Shaping a nanobody against a YozE SAM-like domain

The target was a YozE SAM-like domain-containing protein from an Anaerolineales bacterium, possibly a single domain of it: MKFKEWLLKQKERKDSVGTLARALADVDPRKFGRDSRRRKPDEHRRWARIVTRYGTMAHVQAFNQAWREFSKTQASREKTA

The starting binder was this nanobody: QVQLQESGGGLVQAGGSLRLSCAAAGRISRLINIGWFRQAPGKEREFVGTMRWFSGTTYYADSVKGRFIISRDNAKNTVYLQMNSLKPEDTAVYYCAANRVFSPEEEYYVYWGQGTQVTVSS

Backbone model:
């Protein structure tokens, strides 16, 4: 599961992760900002650059929390696959 | 450095319609939000609505929802505010504003036009 797919499921939350989910809902990380078509950075680095460049400090903090939660989901999926 | 110029203001009767334009120039590719604020004499400036430059997603204040429509013309780098069913309470100077962050809150708007007067007569 991609980070955005997970994040969009968080849109109804009332906490900072919910706020971030709504702020990024219309952002396509492949189209947003400049990237090199020769090399694709890992998913975390790509999103971190977007949030750091265009987010508030609160968005950055929420992103760190959201990524920790998302990573736990990915670890569980790998164990069961 | 982004320059914004509003146009299209004027006098209109209640129930009428008016379309404002905001022409954007400069380094506009990095804009996140471009939107509209208004200020009546003696009142605080208030949010009207905004559009995400890259996606076209729009958000409106409750007081104008269903009556005002924000749109854009990418070829002209212009954002429009179509104002329908106008009321005397809509009388204000309307400002186009833009920012480079995801938050649409007024404090994050750093580029502002000079404003255009809209007067709605009863």
């Amino acid at each position: 599961m991609k980070f955005k797919e997970w994040l969009l499921k968080q849109k109804e939350r009332k906490d900072s992760v919910g706020t971030l989910a709504r702020a990024l809902a219309d952002v396509d990380p492949r189209k947003f900002g400049r990237d090199s078509r020769r090399r694709k950075p890992d998913e975390h680095r790509r999103w971190a650059r977007i949030v750091t460049r265009y987010g508030t400090m609160a968005h950055v903090q929420a992103f760190n929390q959201a990524w920790r939660e998302f990573s736990k989901t990915q670890a569980s999926r790998e164990k069961t696959a | 450095q982004v320059q914004l110029q509003e146009s299209g203001g004027g006098l209109v009767q209640a129930g009428g319609s008016l379309r404002l334009s905001c022409a954007a120039a400069g380094r506009i590719s990095r804009l996140i939000n471009i939107g509209w604020f208004r200020q009546a004499p003696g009142k605080e400036r208030e949010f009207v609505g905004t559009m995400r430059w890259f996606s076209g997603t729009t958000y409106y204040a409750d007081s104008v929802k269903g009556r005002f429509i924000i749109s854009r013309d990418n070829a002209k780098n212009t954002v429009y505010l179509q104002m329908n069913s106008l009321k005397p309470e809509d009388t204000a100077v309307y400002y186009c504003a833009a920012n480079r962050v995801f938050s649409p809150e007024e404090e994050y708007y750093v580029y502002w036009g000079q404003g255009t007067q809209v007067t709605v007569s009863s």

Residues were numbered sequentially along each chain, without an antibody numbering scheme. The site on the target comprised Arg22, Ala23, Leu24, Ile50, Arg53, Tyr54 and His59 in helices, and Asp26, Val27, Phe32, Gly55 and Thr56 in loops. All structures and outcomes here are predictions, with no measured affinities behind them. Each candidate changed the binder and was compared with the reference, the best design up to that point.

Candidate 1. Y108S, in CDR3, was strongly disfavored by the calculation. The binder's Tyr108 had rested against the target's Thr56, and with serine there, no reliable binding pose emerged. Serine keeps a hydroxyl but gives up the ring, so the reach and broad surface of tyrosine probably mattered.

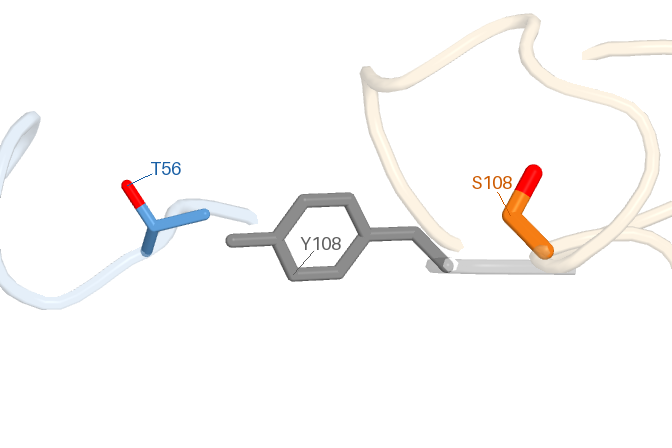
Y108S beside the target's Thr56, with the old side chain in gray, the new one in orange and the target in blue. Throughout, dashed lines are the polar contacts of just the one model drawn; the discussion ignores those that don't recur across predictions.

Candidate 2. I32F in CDR1, with R100L in CDR3, was predicted to impair binding severely. The binder's Ile32 had nestled against the target's Phe32 and Tyr54, while Arg100 only grazed that tyrosine. The variant could not be placed with confidence. A rigid ring may have crowded the space isoleucine filled, although the loss of arginine could also have contributed.

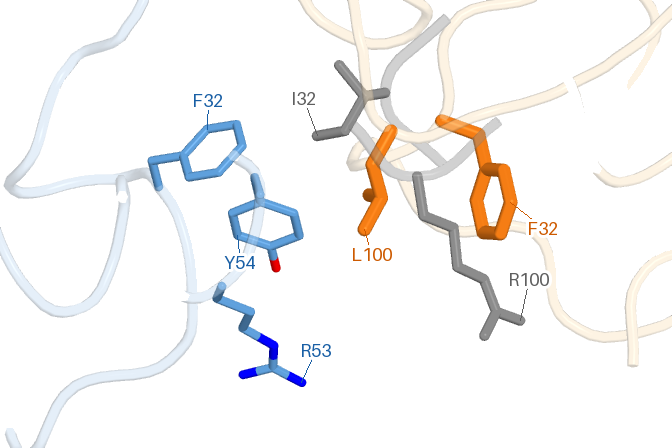
I32F and R100L, overlaid on the earlier pose, near the target's Phe32, Arg53 and Tyr54.

Candidate 3. R52D in CDR2, with F102K in CDR3, underperformed badly in silico. The binder's Arg52 had formed a salt bridge with the target's Asp26 and a hydrogen bond to the backbone of Ala23. Phe102 had packed against the target's Leu24, Val27, Phe32, Ile50 and Tyr54. Facing an acid with another acid, or putting a charge into a hydrophobic patch, could each explain why no dependable pose remained.

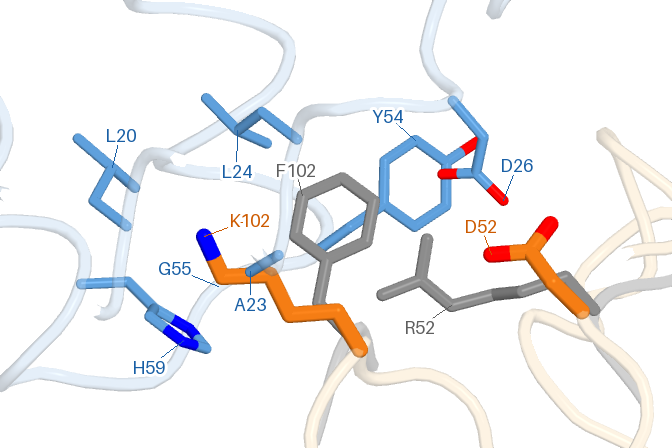
R52D and F102K, overlaid on the earlier pose, near the target's Ala23, Leu24, Asp26 and Tyr54.

Candidate 4. E105A and V110G, both in CDR3, were favored by the calculation and gave a new reference. Neither position touched the target consistently, before or after, so the contacts did not explain the gain. Removing a charge or altering the loop's flexibility might have helped indirectly.

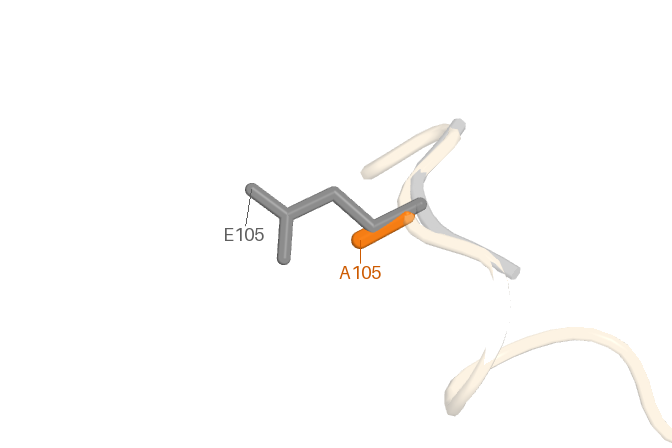
E105A, with no target residue near enough to be drawn.

Candidate 5. R30N, in CDR1, was predicted to improve binding and was carried forward. The binder's Arg30 had lain against the target's Arg53, bringing two positive charges together. Neutral asparagine only brushed Arg53 and Tyr54. The likely benefit was relief from repulsion, a reminder that giving up a contact can help.

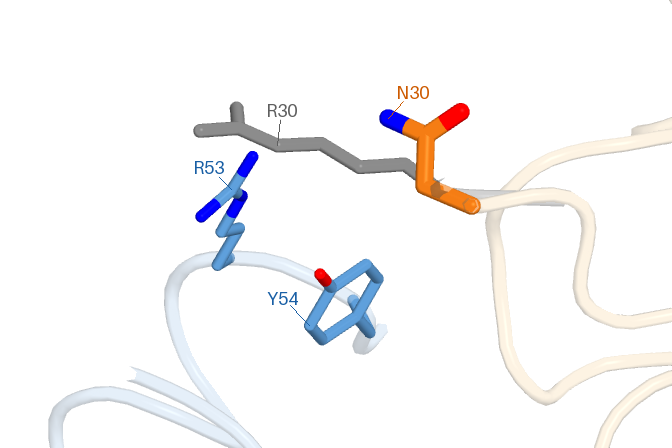
R30N beside the target's Arg53 and Tyr54.

Candidate 6. V101N, in CDR3, performed about as well as the reference in silico and was not kept. Valine had leaned on the target's Tyr54, whereas asparagine hydrogen-bonded to the backbones of Tyr54 and Gly55 and packed against Gly55. Elsewhere, the binder's Phe54 lost contact with the target's Asp26 and Val27, and Thr57 lost its hydrogen bond to Asp26. Gains in one loop may have been offset in another.

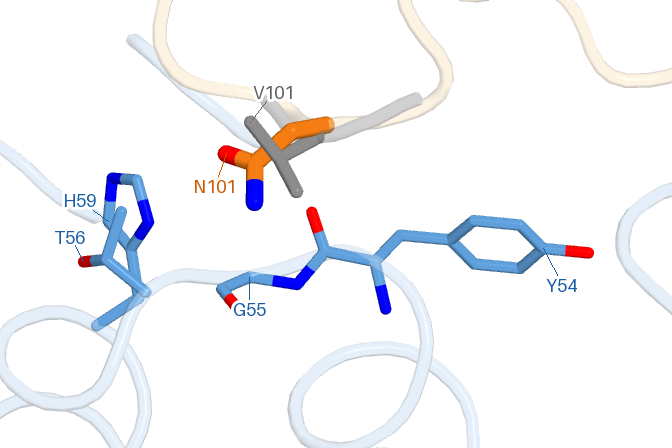
V101N near the target's Tyr54, Gly55, Thr56 and His59.

Candidate 7. V101N with P104I, also in CDR3, outperformed the reference in silico and replaced it. The binder's Asn101 again lay against the target's Gly55 and hydrogen-bonded to its backbone, this time without the losses in CDR2. Position 104 made no lasting contact as either residue. Since V101N alone had been neutral, P104I appeared to make the difference, at least alongside asparagine, perhaps by freeing the loop from proline's constraint.

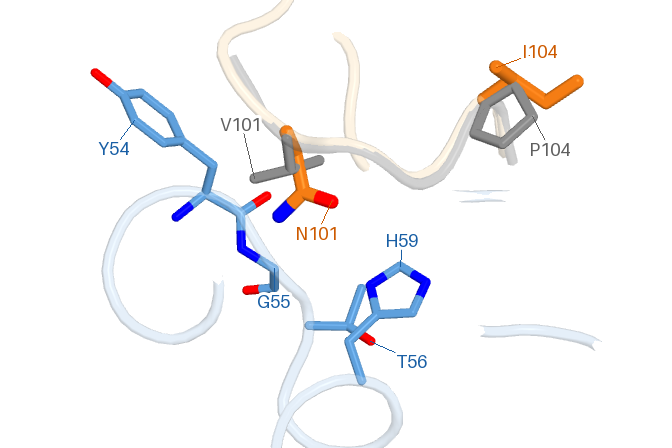
V101N and P104I near the target's Tyr54, Gly55, Thr56 and His59.

Candidate 8. I32V with N101H was heavily disfavored by the calculation. At binder position 32, the shorter valine still reached the target's Tyr54 but no longer its Phe32. His101 lost the hydrogen bond to the target's Gly55 and only skimmed that residue and Tyr54. Two contacts thinned at once, so their shares of the cost could not be separated.

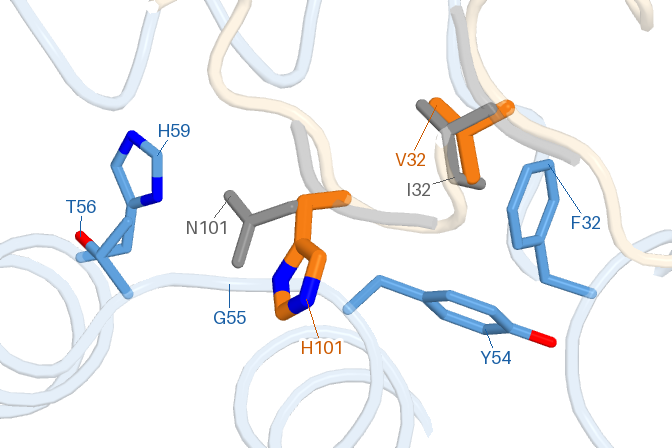
I32V and N101H near the target's Phe32, Tyr54 and Gly55.

Candidate 9. R52Y, with S103G in CDR3, was predicted to impair binding greatly. No convincing pose was found. Tyrosine can donate a hydrogen bond, but cannot replace arginine's salt bridge to the target's Asp26. The binder's Ser103 had only lightly touched the target's Thr56 and His59, though glycine might also have loosened the loop.

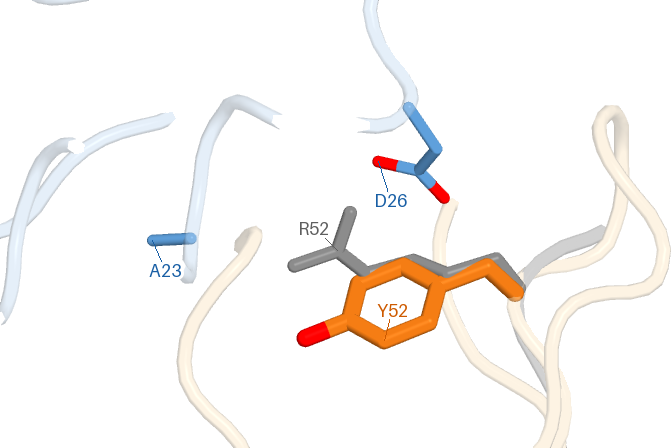
R52Y, overlaid on the earlier pose, beside the target's Ala23 and Asp26.

Candidate 10. Y59F in CDR2, with S103K, underperformed by a wide margin in silico. The binder's Tyr59 had just reached the target's Arg22 and Asp26, and Ser103 was similarly peripheral, yet the modelled pose became unreliable. Such faint contacts explained little, although a long, charged lysine may have fitted poorly beside the target's Thr56 and His59.

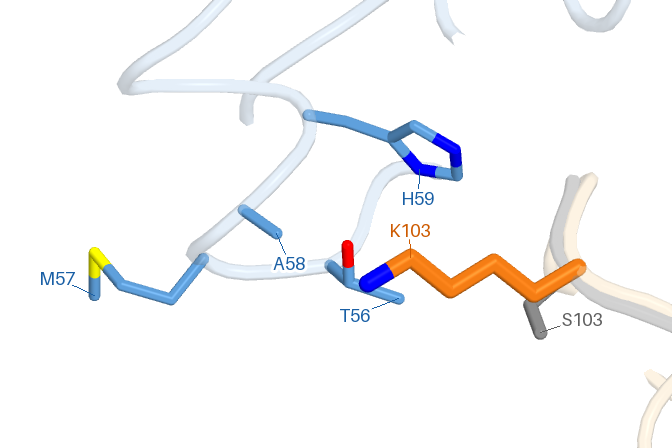
S103K, overlaid on the earlier pose, near the target's Thr56, Met57, Ala58 and His59.

Candidate 11. F54I, in CDR2, was disfavored by the calculation. The binder's Phe54 had covered the target's Asp26, Val27 and Phe32, while isoleucine held no stable contact. Thr57 also lost its hydrogen bond to Asp26, and a new bond from Asn101 to the backbone of the target's Tyr54 did not make up the difference. Hydrophobicity alone seemed insufficient without the ring's length and flat face.

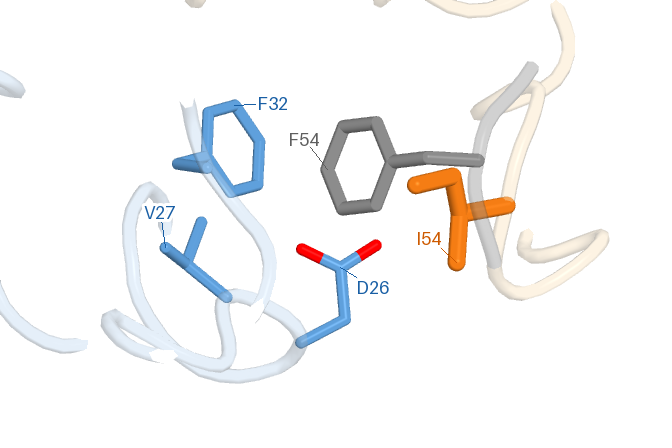
F54I beside the target's Asp26, Val27 and Phe32.

Candidate 12. F54L with F102V was predicted to impair binding sharply. Both binder rings that met the target's Val27 and Phe32 were gone, and the pose became uncertain. Phe102 had also shared a backbone-to-backbone hydrogen bond with the target's Tyr54. Valine could in principle keep that bond, but the smaller side chains probably left the hydrophobic surface underfilled.

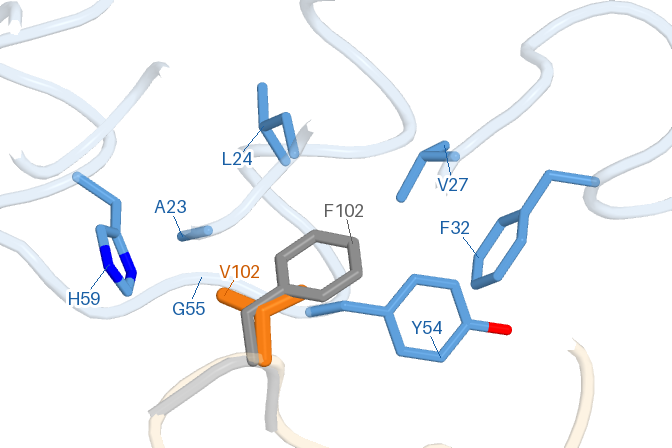
F102V, overlaid on the earlier pose, near the target's Leu24, Val27, Phe32 and Tyr54.

Candidate 13. R52Y with S55H, both in CDR2, fell far behind the reference in silico. The binder's Arg52 and Ser55 had each held the target's Asp26, by a salt bridge and a hydrogen bond respectively. With both replaced, no trustworthy pose appeared. The two rings plausibly disrupted the close polar network around that acid.

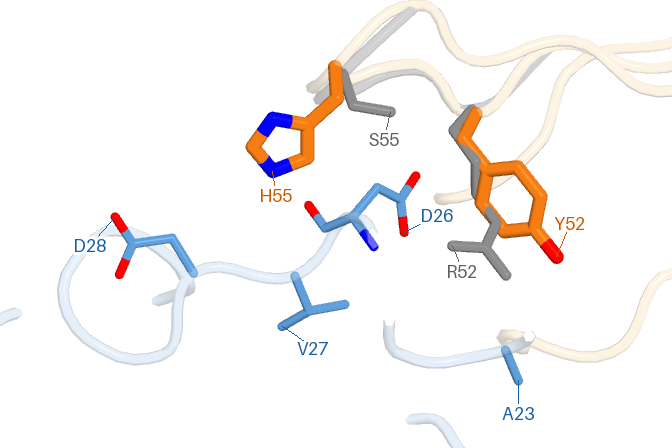
R52Y and S55H, overlaid on the earlier pose, near the target's Ala23, Asp26, Val27 and Asp28.

Candidate 14. R100W with N101H was strongly disfavored by the calculation. Despite its size, the binder's Trp100 only grazed the target's Arg53 and Tyr54, and His101 again lacked the bond to Gly55. Histidine had now appeared in two poor candidates, suggesting a bad fit, though it was never tested alone.

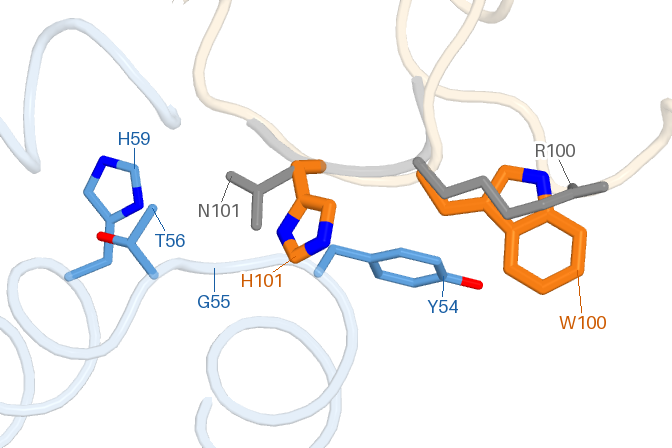
R100W and N101H near the target's Tyr54, Gly55, Thr56 and His59.

Candidate 15. N30D with I32A, both in CDR1, was predicted to impair binding substantially. Aspartate might have complemented the target's Arg53, but there was no reliable pose in which to check. Alanine removed most of the side chain that had met the target's Phe32 and Tyr54, which could have masked any benefit from the charge.

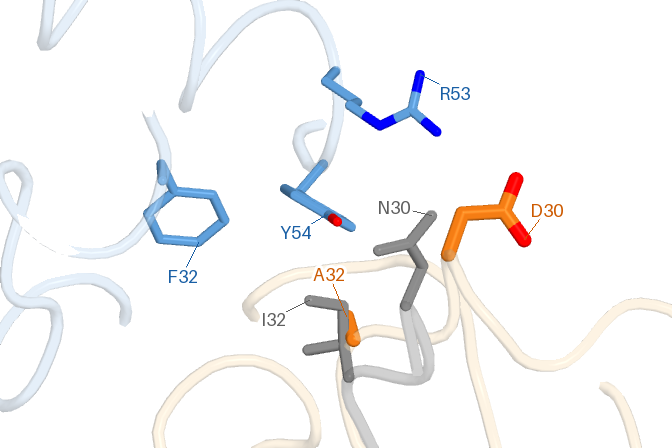
N30D and I32A, overlaid on the earlier pose, near the target's Phe32, Arg53 and Tyr54.

Candidate 16. R52I with N101Q underperformed markedly in silico. The model again settled on no credible pose. Isoleucine offered the target's Asp26 neither a charge nor a side-chain hydrogen bond, and glutamine's extra carbon may have misplaced the amide that had bonded to the target's Gly55.

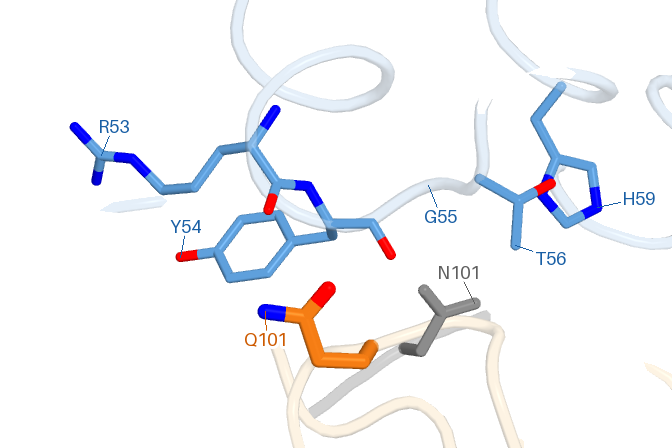
N101Q, overlaid on the earlier pose, near the target's Tyr54, Gly55 and Thr56.

The best design overall was candidate 7, carrying R30N, V101N, P104I, E105A and V110G. The calculation favored it far above the start and was confident in its interface.

Its sequence was: QVQLQESGGGLVQAGGSLRLSCAAAGRISNLINIGWFRQAPGKEREFVGTMRWFSGTTYYADSVKGRFIISRDNAKNTVYLQMNSLKPEDTAVYYCAANRNFSIAEEYYGYWGQGTQVTVSS

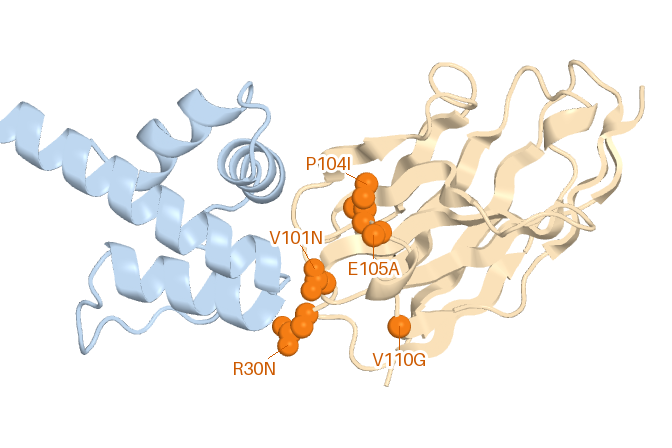
The whole final complex, with the target in pale blue, the binder in pale orange and the changed side chains as orange spheres.

For this target, the predictions favored a hydrophobic center with polar contacts beside it. The binder's Phe102 covered the target's Leu24, Val27, Phe32, Ile50 and Tyr54, flanked by Ile32 and the ring of Phe54, while Tyr108 rested on the target's Thr56. The target's Asp26 was served by a positive Arg52 and the small hydroxyl side chains of Ser55 and Thr57. Compact Asn101 suited the backbone of the target's Gly55 when accompanied by Ile104, and Ala105 and Gly110 helped as a pair without steady target contact.

The predictions argued against arginine at binder position 30, facing the target's Arg53, and against trading the rings at 54 and 108 for smaller side chains. Every candidate that replaced Ile32, Arg52 or Phe102, or enlarged Asn101, also fared much worse in silico, though always with a second change present. The calculations favored preserving that core, removing like-charge repulsion and seeking further gains at CDR3 positions outside the interface.